Student: The target is Activator of Hsp90 ATPase homologue 1/2-like C-terminal domain-containing protein, from Actinomycetes.

Target sequence: MTTTPSGFFQRRAEGPAVSFQRTFRAPAADVWDAITESDRLARWIGYWTGDPADGHVQFTMNAEGDENMTPARYDIRRCEPPTVLQVHTTDDFGTWDLIAELTEVEGVTTLTLSQIIDDVATIENTGPGWEYYLDRLVAAATGADPELIDFDDYYPAQQAYYLGIQQEVVDAG

Starting nanobody, numbered sequentially along the chain: QVQLVESGGGLVQAGGSLRLSCAASGFKLGYRNSAWYRQAPGKEREWVAAIFPSGGRTKYADSVKGRFTISRDNAKNTVYLQMNSLKPEDTAVYYCYVKWMSQYWGQGTQVTVSA

Tutor: Every structure and change in binding here is a computed prediction, with nothing measured.

Student: What does Met101Phe in the binder's CDR3 do?

Tutor: Predicted binding is improved, making this the current lead. Methionine reaches the target's Ile45, Phe59, Met61, Trp96 and Trp130. Phenylalanine keeps the last three and adds Thr126, Gly129 and Tyr133, while the binder's Trp100 shifts toward target Glu64, Asn125 and Phe151. A rigid ring seems to suit this aromatic-rich pocket, despite some lost hydrogen bonds.

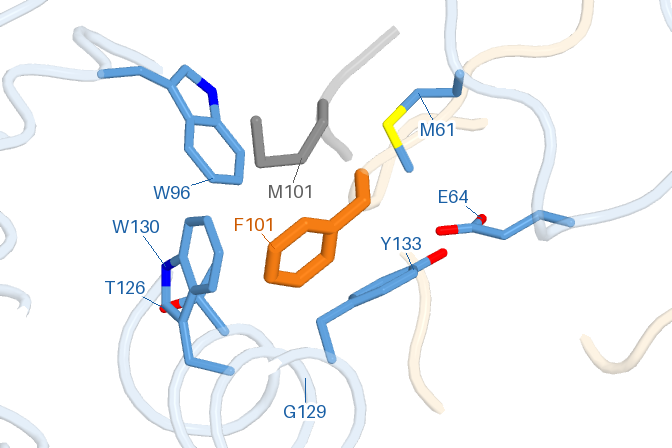
Met101Phe near target Met61, Trp96, Trp130 and Tyr133, with the old side chain gray, the new one orange and target residues blue. Here and below, any dashes link polar atoms that lie close in one sampled model; some don't hold up in repeat predictions, and the text doesn't count them.

Student: What about Lys99Arg with Tyr104Phe, both in CDR3?

Tutor: The calculation favors the pair, and both are kept. Lys99 has a salt bridge to target Asp91 and rests on Phe93, whereas arginine lies against Trp96. Position 104 trades a hydrogen bond to the target's Glu64 backbone for contact with Met69. Arginine's flat tip suits an aromatic neighbor, and phenylalanine suits methionine, so either could be responsible.

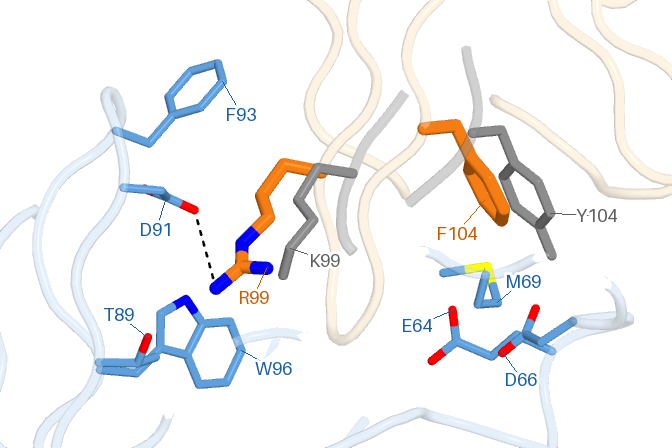
Lys99Arg and Tyr104Phe with target Glu64, Met69, Asp91, Phe93 and Trp96.

Student: And Gln103Arg, also in CDR3?

Tutor: Predicted binding is essentially unchanged, so the current lead stays. Glutamine only grazes target Asp91, while arginine forms a salt bridge with it and a hydrogen bond to Thr89. The contacts don't explain why this brings no gain.

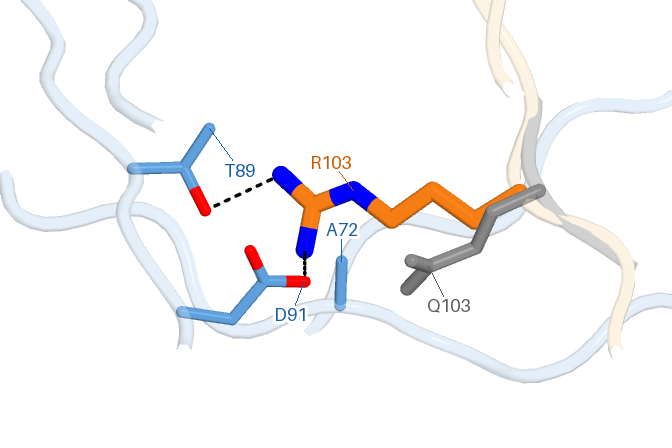
Gln103Arg beside target Ala72, Thr89 and Asp91.

Student: Suppose Gln103Arg comes with Phe52Tyr and Pro53Ala in CDR2?

Tutor: Together they improve predicted binding, and all three carry forward. The ring at 52 moves from target Ala121 to Phe93. Ala53 gives up proline's contacts with Glu124 and Tyr155 and scarcely reaches Asn125. Arg103 again engages Asp91 and Thr89, now adding Ala72 and backbone hydrogen bonds with Thr70. Since it made no difference alone, the CDR2 changes probably contribute, perhaps by letting the binder settle differently.

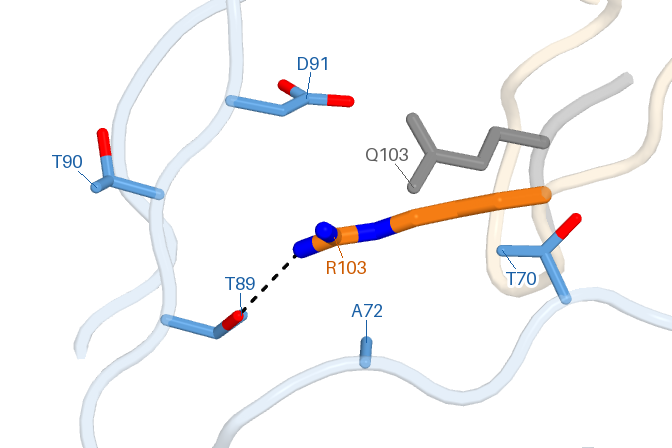
Gln103Arg with target Thr70, Ala72, Thr89 and Asp91.

Student: How does Arg99Val fare?

Tutor: Predicted binding is reduced, and Arg99 stays. In the current lead, arginine pairs with target Asp91 and lies against Phe93 and Trp96. Valine still touches Asp91 and Phe93 but loses the salt bridge and Trp96, suggesting that charge and reach both matter.

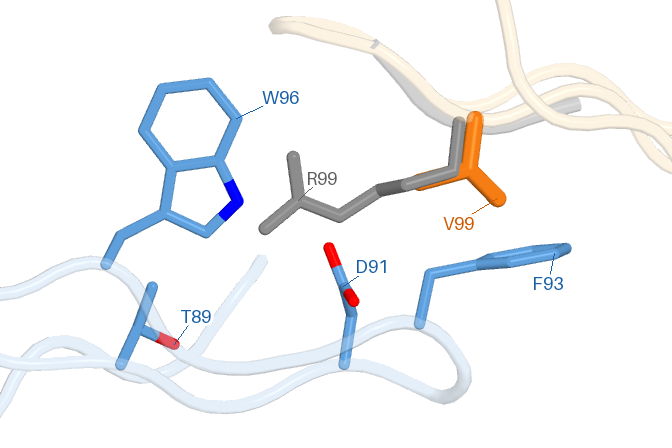
Arg99Val near target Asp91, Phe93 and Trp96.

Student: What of Lys28His in CDR1, Ile51Met in CDR2 and Arg99Lys?

Tutor: The set is strongly disfavored by the calculation and is dropped. No reliable binding pose emerges, so the new contacts are unknown. Mostly neutral histidine would be a poor replacement in Lys28's salt bridge to target Asp152, and lysine lacks Arg99's flat tip. Ile51 hardly meets the target, though it may support its loop. The cause can't be singled out.

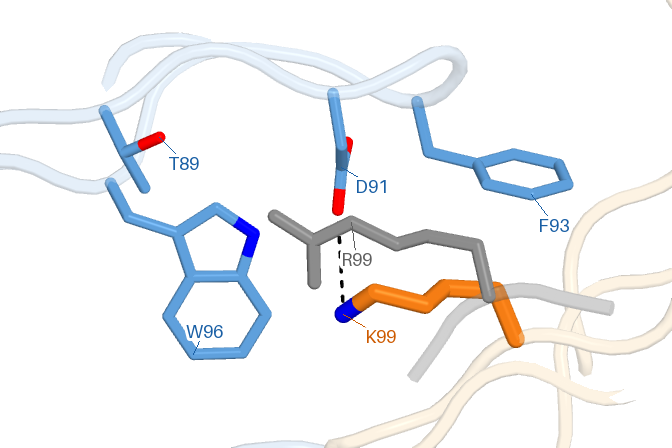
Arg99Lys with target Asp91, Phe93 and Trp96.

Student: What happens with Tyr31Arg in CDR1?

Tutor: Predicted binding is greatly reduced, so tyrosine remains. Its ring sits against the target's Asn125, Phe151 and Tyr155, and with arginine the complex has no dependable placement. This patch likely prefers a ring to a flexible, charged chain.

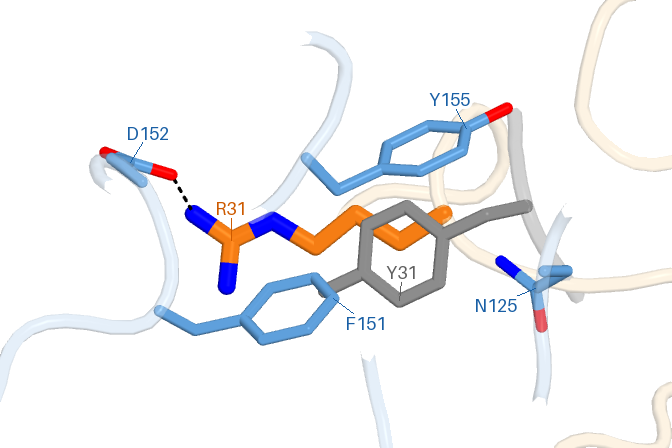
Tyr31Arg near target Asn125, Phe151, Asp152 and Tyr155.

Student: How about Ser34Ala in CDR1 with Ala50Ile in CDR2?

Tutor: This pair is favored by the calculation and joins the current lead. Position 34 only brushes target Phe93 either way. Ile50 keeps alanine's contact with Phe93 and extends to Asp92, which the binder's Trp47 now touches too, while binder Tyr52 gains a hydrogen bond to the Phe93 backbone. Fuller packing around this target loop is a plausible reason, though neither mutation is tested alone.

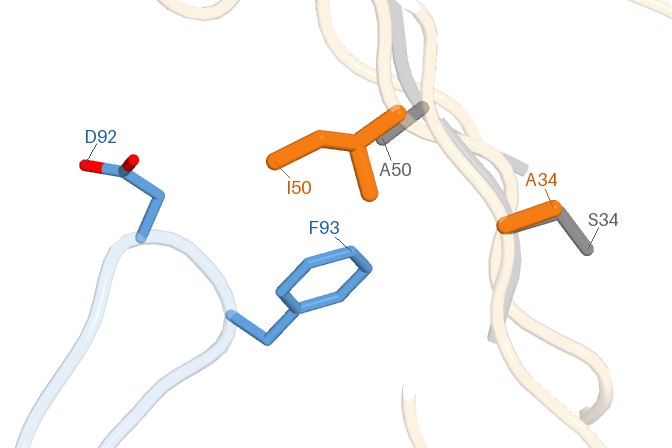
Ala50Ile and Ser34Ala beside target Asp92 and Phe93.

Student: And Ala35Leu in CDR1?

Tutor: It greatly reduces predicted binding and is discarded. Both side chains touch target Phe93, but with leucine the binder's Asn33 loses that ring, and its Tyr37 and Trp47 lose Asp92. Despite new hydrogen bonds elsewhere, the extra bulk appears to crowd the target loop out of position.

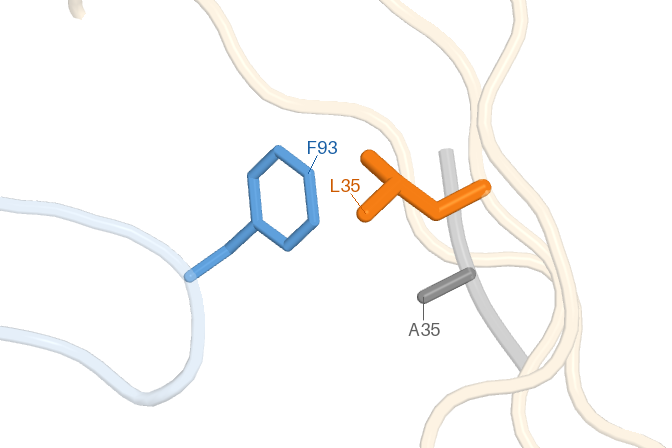
Ala35Leu next to target Phe93.

Student: What comes of Tyr31Phe with Tyr97Leu in CDR3?

Tutor: Predicted binding is reduced, and both tyrosines stay. Phe31 keeps target Phe151 and Tyr155 but loses Asn125, while Leu97 still touches Phe93. The missing hydroxyl at 31 or the missing ring at 97 could account for it.

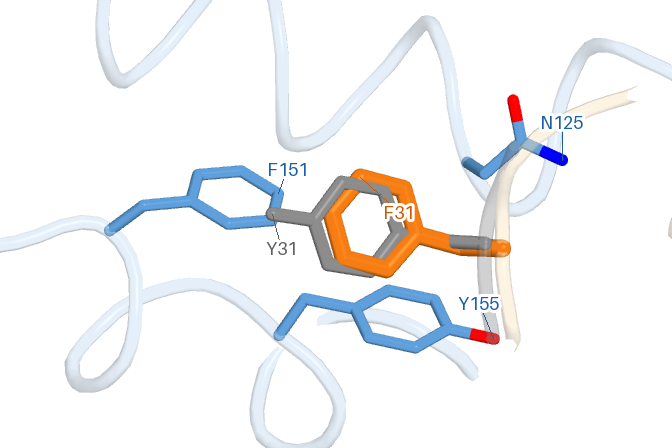
Tyr31Phe with target Asn125, Phe151 and Tyr155.

Student: And Tyr31Lys with Ser54Asn in CDR2?

Tutor: The calculation strongly disfavors them, leaving the current lead in place. No trustworthy pose is found. Lysine removes the ring at 31, as arginine did, which may be enough. Asparagine could also disturb Ser54's hydrogen bonds to target Glu124, Asn125 and the Ala121 backbone.

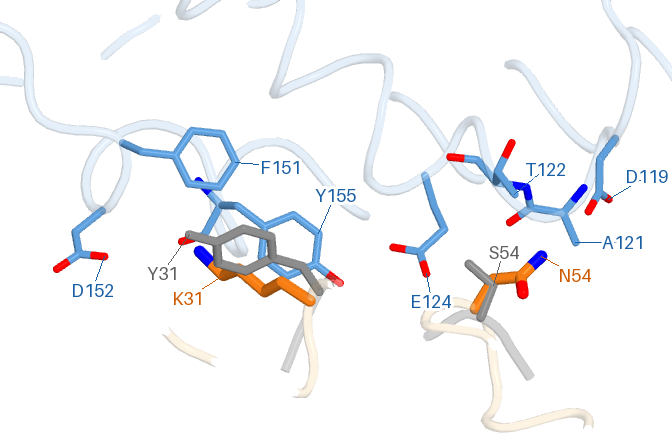
Ser54Asn and Tyr31Lys laid onto the current lead's pose, near target Ala121, Glu124, Phe151 and Tyr155.

Student: What do Trp100Leu and Phe104Leu do in CDR3?

Tutor: Predicted binding is much reduced, so neither is kept. Trp100 spans target Glu64, Asn125, Gly129 and Phe151 and hydrogen-bonds to Asn125. Leucine reaches only Asn125 and Thr126, without that bond. Leu104 retains target Met69 and adds Asn68, so losing the broad tryptophan is the likelier cause, though it isn't isolated.

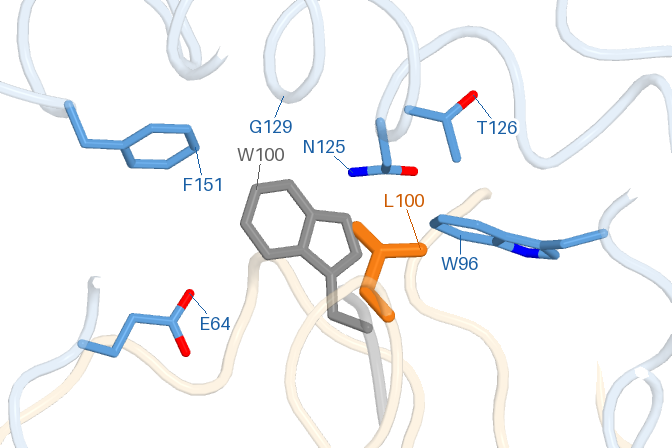
Trp100Leu among target Glu64, Asn125, Thr126, Gly129 and Phe151.

Student: What about Ala34Lys with Arg99Gly?

Tutor: These are strongly disfavored by the calculation and set aside. The binder has no convincing pose. Glycine can't supply arginine's contacts with target Asp91, Phe93 and Trp96, and it may loosen CDR3. Lysine adds bulk and charge where alanine only skims Phe93, so both could hurt.

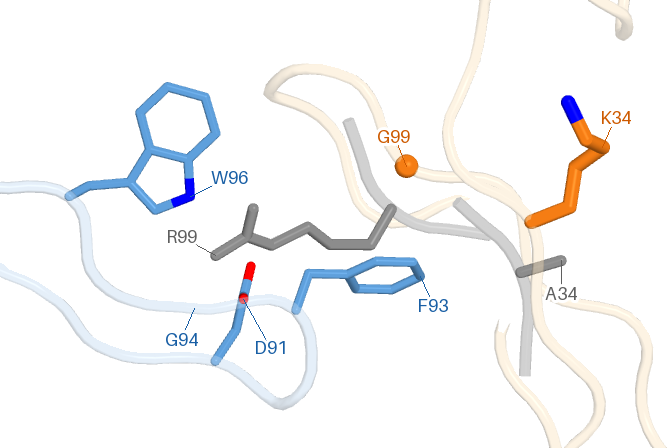
Arg99Gly and Ala34Lys near target Asp91, Phe93 and Trp96.

Student: And Tyr97Ser?

Tutor: Predicted binding is sharply reduced, and Tyr97 stays. Tyrosine lies against target Phe93, which serine can hardly reach, and the binder's Arg103 also loses target Ala72. The design with leucine here kept the Phe93 contact and suffered less, which suggests a need for nonpolar bulk.

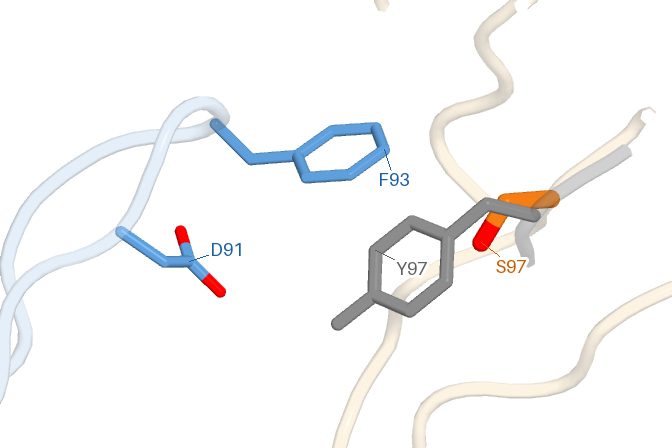
Tyr97Ser beside target Asp91 and Phe93.

Student: What does reverting with Tyr52Phe do?

Tutor: It leaves predicted binding about the same, so the current lead keeps tyrosine. Phenylalanine still rests on target Phe93, losing only the hydrogen bond to its backbone. The hydroxyl seems dispensable.

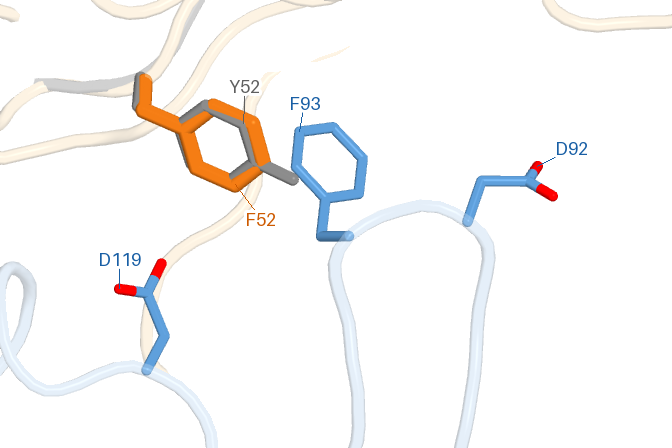
Tyr52Phe with target Asp92, Phe93 and Asp119.

Student: How do Tyr31Lys, Arg32Lys and Trp100Tyr fare together?

Tutor: Predicted binding is greatly reduced, and none carries forward. Without a credible pose, only the old contacts can guide us. Tyr31 and Trp100 both meet target Asn125 and Phe151, while Arg32 in CDR1 forms a salt bridge with Glu64. Every design with a positive charge at 31 has lost its pose, so this says little about the other two mutations.

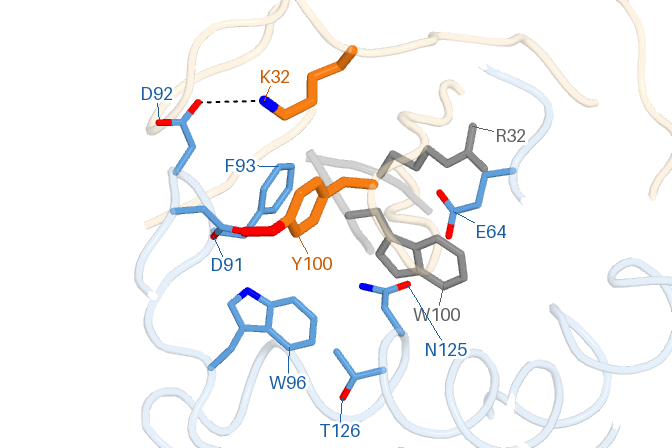
Trp100Tyr and Arg32Lys with target Glu64, Trp96, Asn125 and Thr126.

Student: And Lys28Ser with Ser102Ala in CDR3?

Tutor: The calculation disfavors the pair, and the current lead stands. Ser28 loses the salt bridge to target Asp152 and makes no lasting contact. Ala102 keeps serine's neighbors, target Met61, Glu64 and Met69, but hydrogen-bonds to Glu64 through its backbone instead. The lost charge pair is a plausible cause, although the missing hydroxyl may matter too.

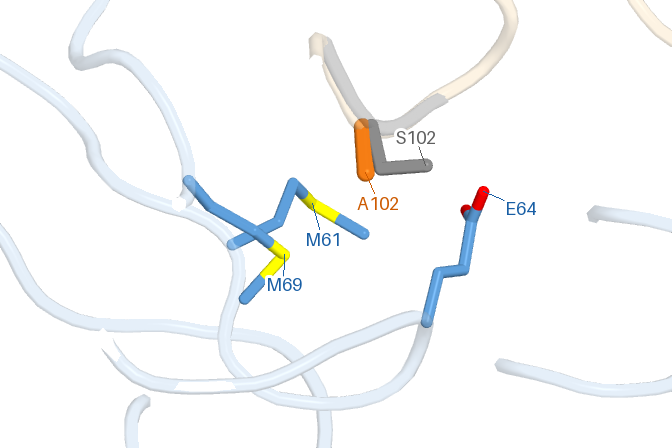
Ser102Ala among target Met61, Glu64 and Met69.

Student: Which design comes out best overall?

Tutor: The one from round eight, whose predicted binding is greatly improved over the start, with a confidently modelled interface. It carries Ser34Ala, Ala50Ile, Phe52Tyr, Pro53Ala, Lys99Arg, Met101Phe, Gln103Arg and Tyr104Phe.

Its sequence: QVQLVESGGGLVQAGGSLRLSCAASGFKLGYRNAAWYRQAPGKEREWVAIIYASGGRTKYADSVKGRFTISRDNAKNTVYLQMNSLKPEDTAVYYCYVRWFSRFWGQGTQVTVSA

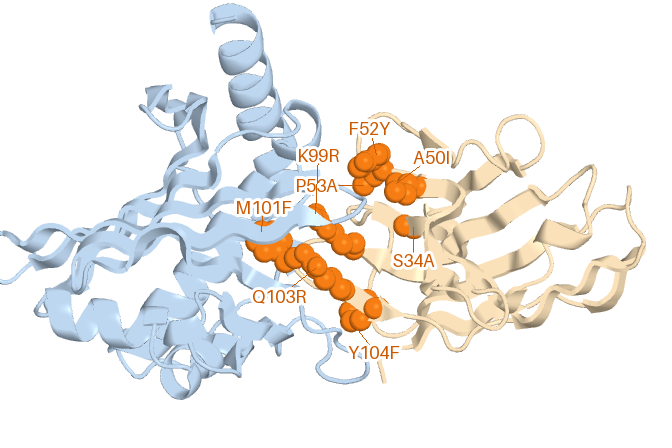
The whole final complex, with the target pale blue, the binder pale orange and side chains that differ from the start as orange spheres.

Student: So what does this target want from a binder?

Tutor: The predictions favor aromatic side chains at the center. The binder's Phe101 fills the pocket lined by target Met61, Trp96, Trp130 and Tyr133, while its Trp100 and Tyr31 cover target Asn125 and Phe151. Around target Phe93, they favor a large side chain like tyrosine at 97 and a small alanine at 35, with either tyrosine or phenylalanine at 52. Ile50 and Phe104 add nonpolar packing, though each arrives with another mutation.

Positive charges face the target's acids: Arg99 and Arg103 at Asp91, Lys28 at Asp152 and Arg32 at Glu64. The evidence is clearest for Arg99, while Arg103 alone changes little. The predictions argue against positive charge at 31, extra bulk at 35 and short side chains at 97 or 99, and probably against shrinking Trp100 or removing the charge at 28.